A nanobody against a bacterial arylsulfatase, one side chain at a time

The starting design was a 112-residue nanobody that sat against a mostly helical face of a bacterial arylsulfatase, possibly a single domain of that protein. All structures and outcomes here are model predictions, and experiments might show different effects on binding. Residues are numbered sequentially along each chain, not by an antibody scheme.

Target: MTGLTLLHTSPVHVPVFDALRDQTHPGAVLRHLVVPELLDRARELGSEAVAGQVREVLEGVRGPVLVTCSTVGAVAESLGPLLGVPVSRVDRPMAAEAVRLGPRIVVLAAVESTLGPTGELIAQEAAGRPVRVRGRLVDGAWERFEAGDGDGYLEVVARAAEAVEDADVIVLAQASMAGAARLARTRVPVLSSPAAGLAAALLGGHTG

Starting nanobody: EVQLVESGGGLVQAGGSLRLSCVASGIRISHNVMAWYRQPPGNERDWVATIYRDKTAYADSVKGRFTVSRDNAKNTLYLQMNSLEPEDTATYYCWDVNRQIWGQGTLVTVSS

Computed backbone of the complex, before any changes:
């Protein structure tokens, strides 16, 4: 059975996806590639500027690839045909669900560079269906994440989700935010990418 | 408030069948990652099956005998268990992966 390769721009995602694998797909083989420089460069120079580096990192990878960085996801997906393997972004199943639950979609992000790519992904999944997407930057969240205050990060995101009004669905744009969905006390559906993205990449789809 | 309530457990002879239900309230399960676990007496909870949309996965020990499914209109997750063996004796739990919420469990006893 060919394993799934995950392309991360932060090492914090490795234990998250290993735990999800253990909880929902025990025995599935995950291979982690962590390349923090992709995010740094994409934020500075734009995501298209990292296409060559993404291609090099994925050179020789056999089997499907799941890209967990929302900033780099579109570029990486576009390379799948060239690489000869399926490449998918972790947030696509989440975006599709947001469209189904809409039309009023609020996107929460900790970094501004994620808002554009997430909005574009939602627009793609809408395929002409009317949706209203509003982006919100969660003040103070990224500082906590970078300081290693994971609990504080998730708490601030959860409080931001609780404050959302006039929404049919809330989208947590970054994979790192997923735990906040559990903490937020709101009747509005709060969507996150890791569990659904991993399930879509692993369940029932492996022929190998 | 979010709740998962399992039912359908009972005593059955080896070779028999049971269908377990897990009714959700406070959430819609149609697009969540959902799983079944079981806890044999005196042991830890073991994974049984996972479902996401139309895709499923099973533990090797139950593959071919158990089928997970759901009815979105009834907001209910099912586990059809066929060809039951004494080793299948356990309390069965449903699990919402996204919200990390367990049901209360339903006991299945398989007699030899």
């Amino acid at each position: 059975m060919t394993g799934l390769t995950l392309l991360h721009t932060s090492p914090v995602h490795v234990p998250v996806f290993d735990a999800l694998r253990d909880q929902t797909h025990p025995g599935a083989v995950l291979r982690h590639l962590v390349v923090p420089e992709l995010l740094d460069r994409a934020r500075e120079l734009g995501s298209e500027a990292v296409a060559g580096q993404v291609r090099e990192v994925l050179e020789g990878v056999r089997g499907p690839v799941l890209v967990t960085c929302s900033t780099v996801g579109a570029v990486a997906e576009s390379l799948g045909p060239l690489l000869g393997v399926p490449v998918s972004r972790v947030d696509r199943p989440m975006a599709a669900e947001a469209v189904r639950l809409g039309p009023r979609i609020v996107v929460l992000a900790a970094v501004e560079s994620t808002l554009g790519p997430t909005g574009e992904l939602i627009a793609q999944e809408a395929a002409g269906r009317p949706v209203r997407v509003r982006g919100r930057l969660v003040d103070g969240a990224w500082e906590r994440f970078e300081a290693g205050d994971g609990d504080g990060y998730l708490e601030v995101v959860a409080r931001a989700a609780e404050a959302v009004e006039d929404a049919d669905v809330i989208v947590l744009a970054q994979a790192s935010m997923a735990g906040a969905a559990r903490l937020a006390r709101t009747r509005v559906p709060v969507l996150s990418s890791p569990a659904a993205g991993l399930a879509a990449a692993l369940l029932g789809g492996h022929t190998g | 408030e979010v709740q998962l309530v399992e039912s359908g457990g009972g005593l059955v002879q080896a070779g028999g069948s049971l269908r377990l239900s897990c009714v959700a309230s406070g959430i819609r399960i149609s697009h969540n990652v959902m799983a079944w676990y079981r806890q044999p007496p005196g042991n830890e909870r073991d994974w049984v099956a996972t479902i996401y949309r139309d895709k499923t996965a099973y533990a090797d020990s139950v593959k071919g005998r158990f089928t997970v499914s759901r009815d979105n209109a009834k907001n209910t997750l099912y586990l059809q268990m066929n060809s039951l063996e004494p080793e299948d004796t356990a309390t069965y739990y449903c699990w919402d992966v996204n919200r990390q919420i367990w049901g209360q469990g339903t006991l299945v006893t398989v007699s030899s």

In the binder's CDR1, H31 hydrogen-bonded to target E97 and R100, and V33 rested on target A195. In CDR2, Y52 covered target A196, A199 and A200, while K55 lay against target L203. Binder W47, T50 and V97, from the framework, CDR2 and CDR3 respectively, gathered around target T24. Framework Y37 hydrogen-bonded to the backbone of target Q23, and Q100 in CDR3 leaned on target R182. Each change was made to the best design so far, called the working design, and compared with it.

The first design, V97→I in CDR3, was strongly disfavored by the calculation. Valine had rested against target T24, and with isoleucine the model could not place the nanobody reliably. Isoleucine adds just one carbon, so the space beside T24 may have been tight already.

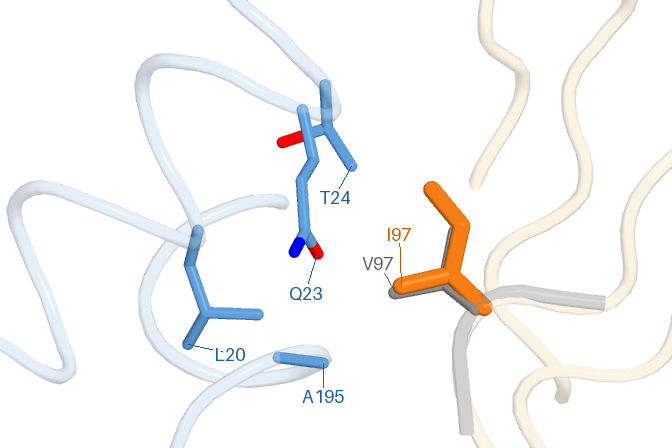
Binder V97→I overlaid on the earlier pose near target L20, Q23, T24 and A195, with the old side chain gray, the new one orange and target residues blue. Only one of the repeated predictions is pictured each time, with dashes for its possible hydrogen bonds; the text goes by what most predictions agree on, which may be fewer bonds.

Y52→N in CDR2 gave a much poorer predicted binder. The tyrosine had spread across target A196, A199 and A200, whereas the asparagine variant had no dependable docking position. Alanines expose a low, nonpolar patch on a helix, which a short polar amide would probably cover badly.

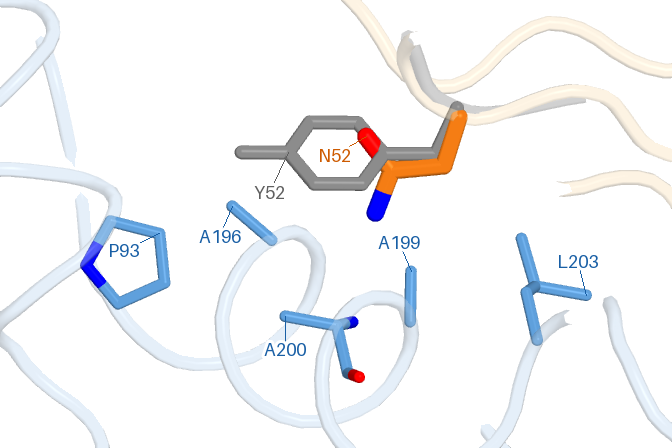
Binder Y52→N overlaid on the earlier pose beside target A196, A199 and A200.

The calculation also weighed heavily against T50→S in CDR2. Threonine had both touched target T24 and hydrogen-bonded to its backbone, and with serine the binding arrangement became uncertain. Serine keeps the hydroxyl but lacks the methyl group, which may have filled a gap or helped aim the hydrogen bond.

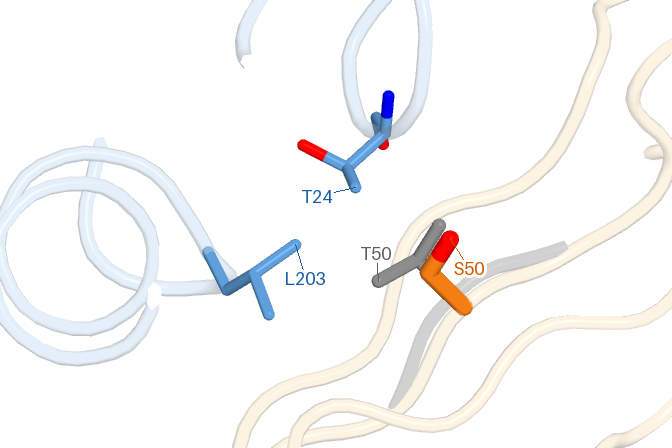
Binder T50→S overlaid on the earlier pose near target T24 and L203.

H31→Y in CDR1 produced a better predicted binder. Histidine's hydrogen bonds to target E97 and R100 disappeared, but tyrosine stayed against E97 and reached target L101, P189 and L191. The larger ring's nonpolar contact apparently outweighed the lost bonds, which is plausible where water can also satisfy charged side chains. Binder R53 now lay near target R100, a potentially repulsive pairing. The design with Y31 became the working design.

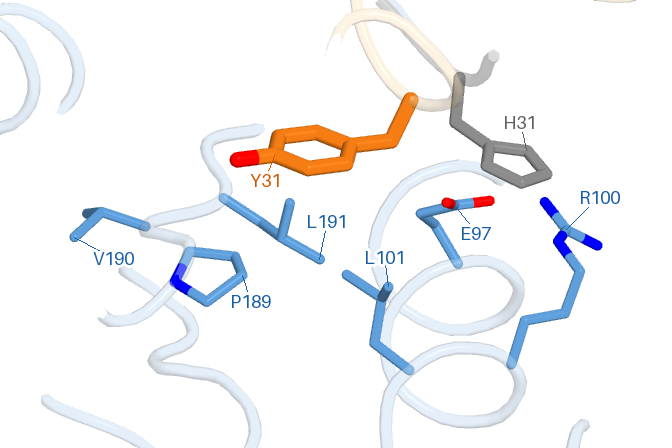
Binder H31→Y among target E97, R100, L101, P189 and L191.

Y31→Q, at the same position, was sharply disfavored by the calculation. Where the ring had met target E97, L101, P189 and L191, glutamine left no trustworthy picture of the complex. Its amide can form hydrogen bonds, but probably could not stand in for a broad aromatic surface.

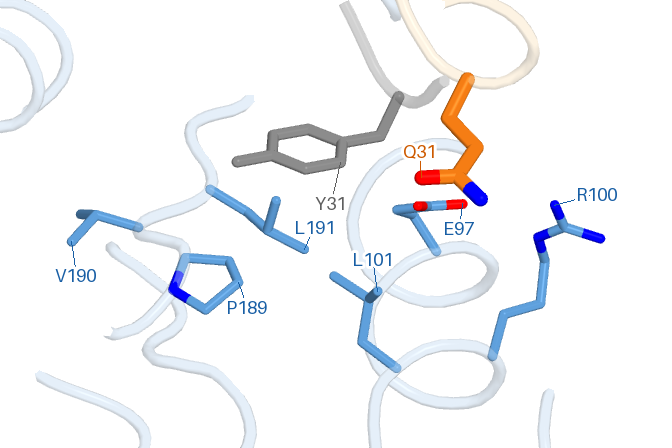
Binder Y31→Q near target E97, L101, P189 and L191.

With Y52→I, the nanobody was a far poorer predicted binder. Tyrosine's fit over target A196, A199 and A200 gave way to an uncertain placement. Isoleucine is nonpolar but short and branched, suggesting that the patch needed a particular reach or shape as well as a greasy partner.

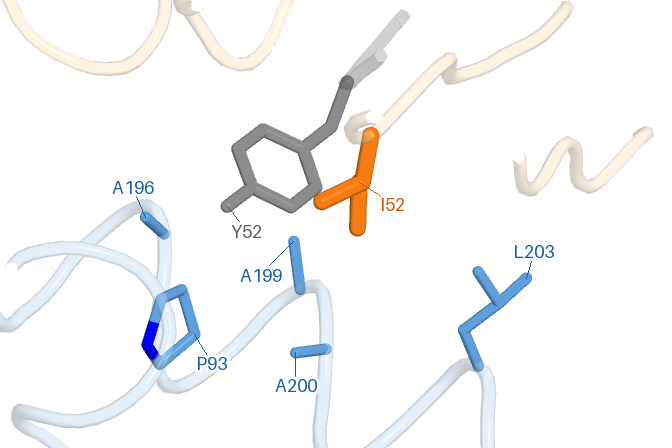
Binder Y52→I beside target A196, A199, A200 and L203.

Y52→P was likewise disfavored in the calculation by a wide margin. The model found no convincing complex once the ring over the target's alanines was gone. Proline offers little reach, removes a backbone NH and restricts the chain, so it may also have distorted CDR2.

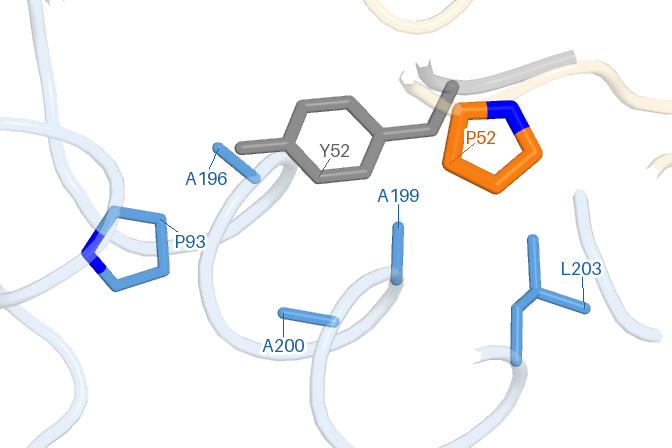
Binder Y52→P overlaid on the earlier pose beside target A196, A199 and A200.

The design carrying T50→H was a much poorer predicted binder. Threonine had fitted against target T24 and bonded to its backbone, while histidine yielded no reliable arrangement. A bulky ring would place its polar atoms differently and could crowd the site. Together with the serine result, this suggested a narrow size requirement.

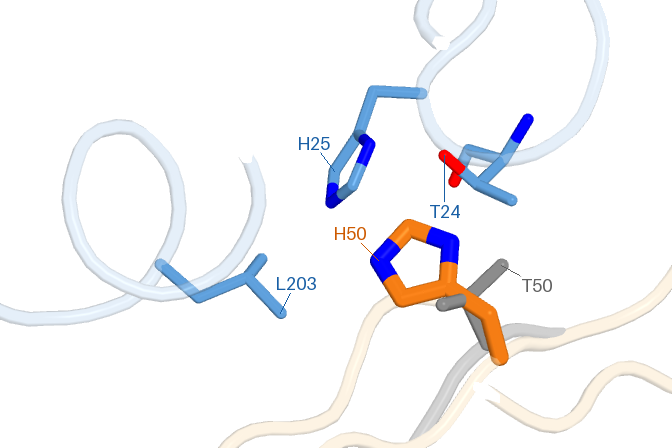
Binder T50→H overlaid on the earlier pose near target T24, H25 and L203.

V97→L was heavily disfavored by the calculation. As with isoleucine, replacing the valine that touched target T24 left the docking unresolved. Leucine branches farther from the backbone, so the shared problem was more likely the extra volume than the position of the branch.

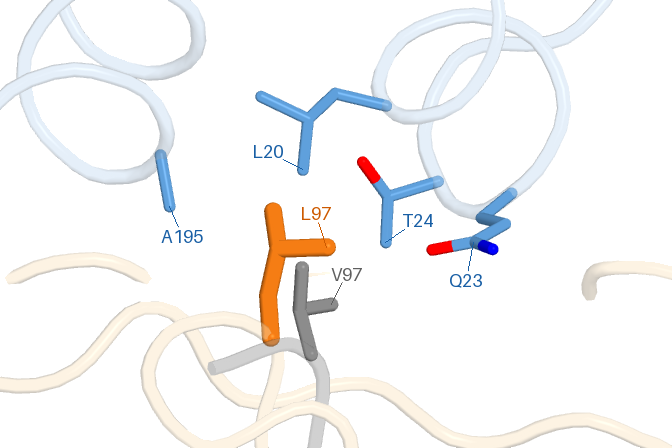
Binder V97→L near target L20, Q23, T24 and A195.

R99→N in CDR3 made a much better predicted binder. Arginine had only grazed target A181, R182 and A184, and asparagine kept just a faint contact with R182. Removing a positive charge near that target arginine may have relieved repulsion, though such light contacts explained little by themselves.

The interface also shifted at a distance. Binder Y31 left target L101 and P189, met target M94 and hydrogen-bonded to the backbone of target S192. Binder S30 gained a hydrogen bond to target R100, and binder R53 was no longer close to that like charge. A small change at the edge seemed to have let the nanobody settle differently. N99 joined Y31 in the working design.

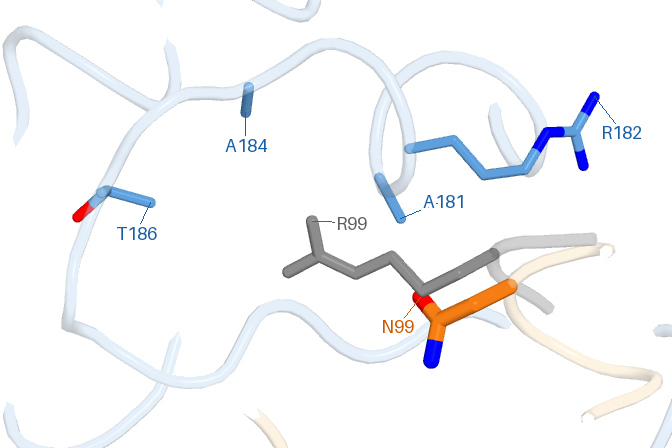
Binder R99→N near target A181, R182 and A184.

The calculation favored R53→K in CDR2. Neither arginine nor lysine held a lasting contact with the target, and both are positive, so the contacts did not explain the gain. K53 was carried forward with Y31 and N99.

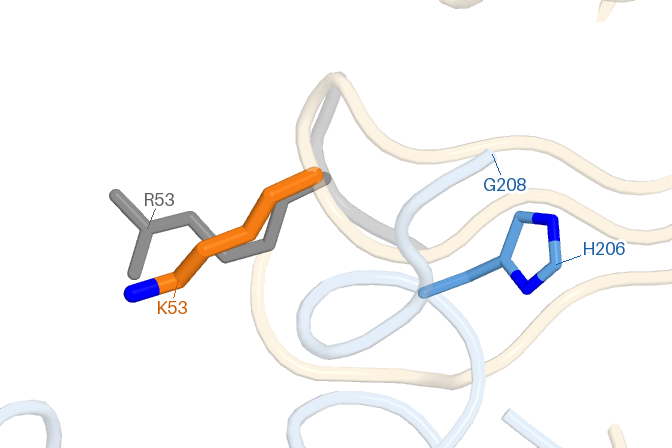
Binder R53→K with target H206 and G208.

A57→V in CDR2 led to a far poorer predicted binder. Alanine had sat against target H25, in the loop following T24, and the valine variant could not be positioned with confidence. Its two extra methyl groups may have prevented the surfaces from approaching closely.

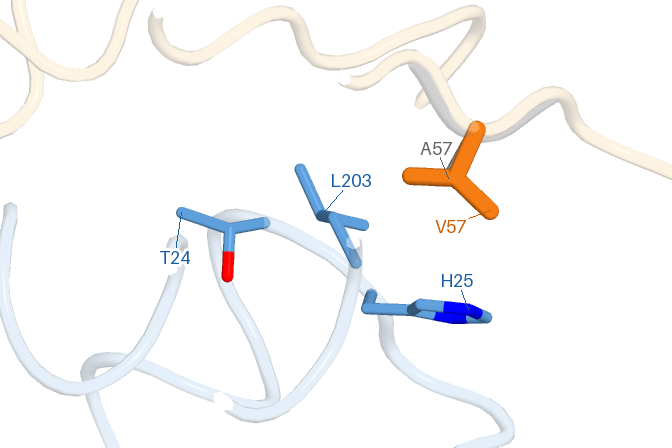
Binder A57→V overlaid on the earlier pose near target T24, H25 and L203.

Y52→E was strongly disfavored by the calculation. The ring's contact with target A196, A199 and A200 was lost to an unresolved binding arrangement. Besides removing the aromatic surface, glutamate would bring a negative charge to alanine side chains that cannot compensate it, a likely added cost.

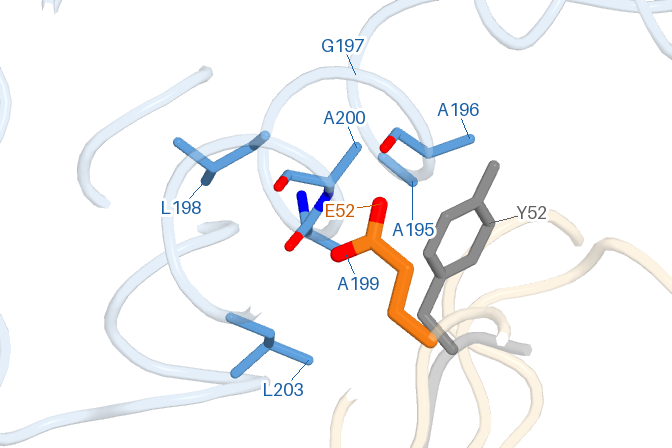
Binder Y52→E overlaid on the earlier pose beside target A195, A196, A199 and A200.

Y31→V gave a much poorer predicted binder. In the working design, tyrosine nestled among target P93, M94, E97, L191 and A196 and bonded to the S192 backbone. Valine retained only the contact with E97, and binder V33 also lost touch with target T24. Valine was apparently too short to fill the site, and it has no hydroxyl to offer the backbone.

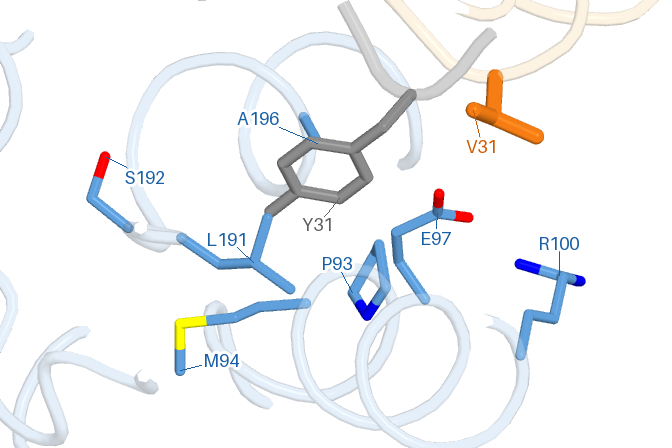
Binder Y31→V among target P93, M94, E97, L191, S192 and A196.

Y31→Q, now tried alongside N99 and K53, was again strongly disfavored by the calculation. Glutamine touched target E97 and hydrogen-bonded to target R100, but gave up tyrosine's other contacts, including the S192 bond. Binder K55 also gained a hydrogen bond to the backbone of target A200. Glutamine thus behaved much like the original histidine, and the new polar links seemed a poor exchange for a well-seated ring.

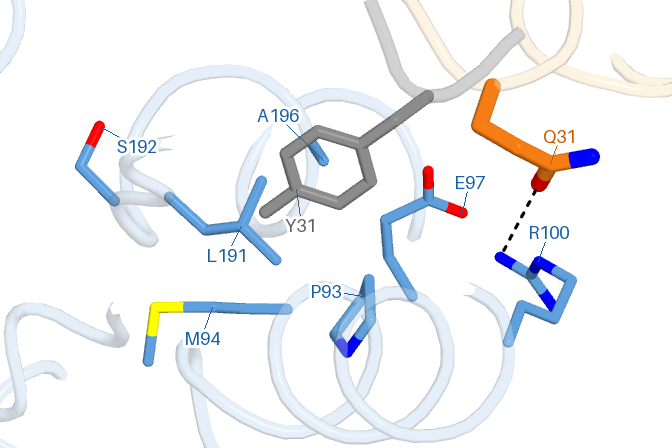
Binder Y31→Q among target M94, E97, R100, L191 and S192.

Y52→M was a far poorer predicted binder than the working design. Methionine still touched target A196, A199 and A200, although binder Q100 lost its contact with target R182. The local contacts therefore did not explain the drop. A thin, flexible chain might reach the same residues without supporting the interface as a rigid ring does.

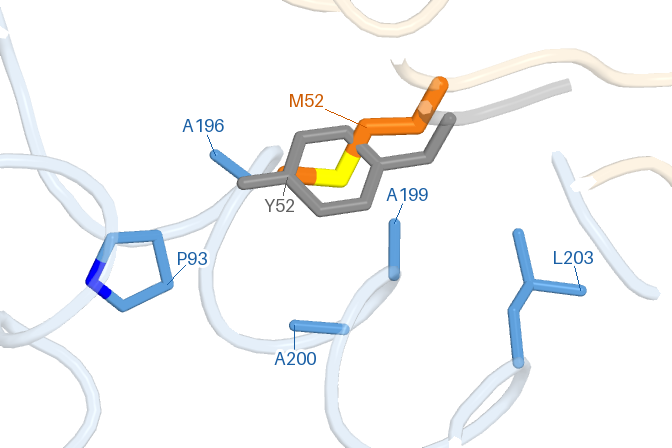
Binder Y52→M beside target A196, A199 and A200.

T50→S, repeated on the current working design, was once more heavily disfavored by the calculation. Threonine's contact and backbone bond with target T24 again gave way to uncertain docking. The changes elsewhere had evidently not made its methyl group dispensable.

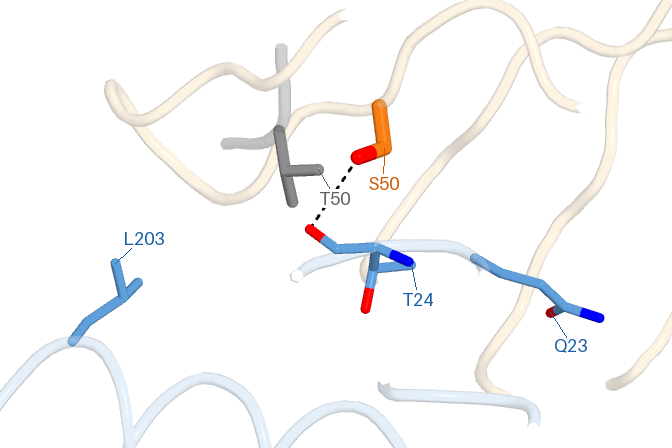
Binder T50→S overlaid on the earlier pose near target Q23, T24 and L203.

A57→I also gave a much poorer predicted binder. Alanine had fitted against target H25, but with isoleucine the model settled on no credible complex. This agreed with the valine result and suggested little room for a larger, branched side chain.

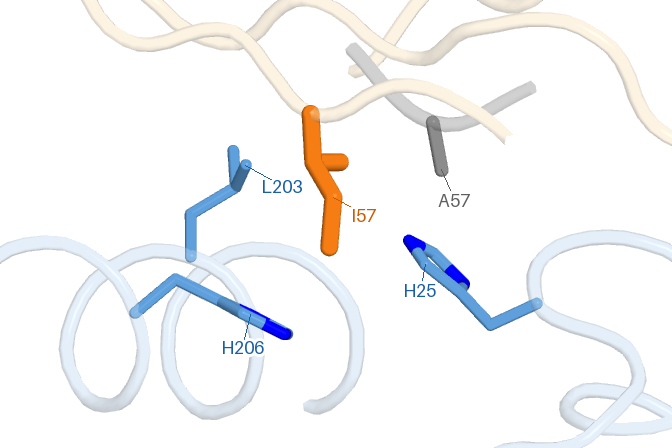
Binder A57→I overlaid on the earlier pose near target H25, L203 and H206.

The best design overall combined H31→Y, R53→K and R99→N. It was a far better predicted binder than the starting nanobody, and its interface was modelled with confidence.

Final nanobody: EVQLVESGGGLVQAGGSLRLSCVASGIRISYNVMAWYRQPPGNERDWVATIYKDKTAYADSVKGRFTVSRDNAKNTLYLQMNSLEPEDTATYYCWDVNNQIWGQGTLVTVSS

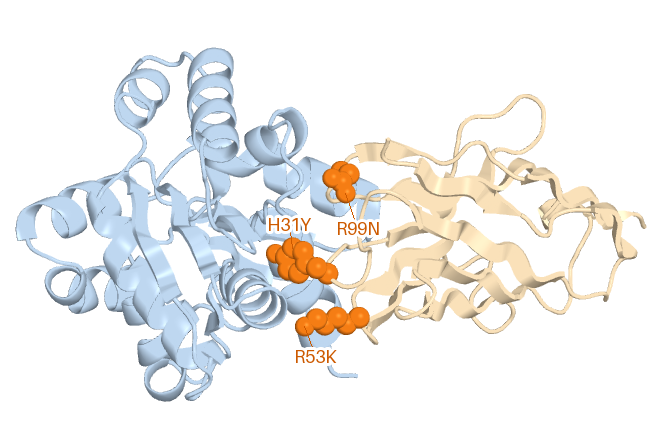
The final complex, with the target pale blue, the binder pale orange and the changed side chains at binder positions 31, 53 and 99 as orange spheres.

Against this target, the predictions favored two binder tyrosines. Y31 filled the site around target P93, M94, E97, L191 and A196 and bonded to the S192 backbone, while Y52 covered the alanines at target positions 196, 199 and 200. Every alternative tried at either position fared worse, whether polar or nonpolar, although phenylalanine and tryptophan were not tested. Around target T24 and H25, the predictions favored compact side chains: threonine at binder position 50, with both its hydroxyl and methyl, alanine at 57 and valine at 97. Added bulk was disfavored at all three, as was trimming T50 to serine.

At the margins, the predictions preferred neutral asparagine to arginine at binder position 99, near target R182, and lysine to arginine at 53 for reasons that remained unclear. Binder S30, V33, Y37, W47, K55 and Q100 completed the interface but were never varied, so their preferences remained unknown. The modelled picture argued for keeping both rings, preserving the close fit around the target's T24 and H25, and avoiding a long, positive side chain beside its R182.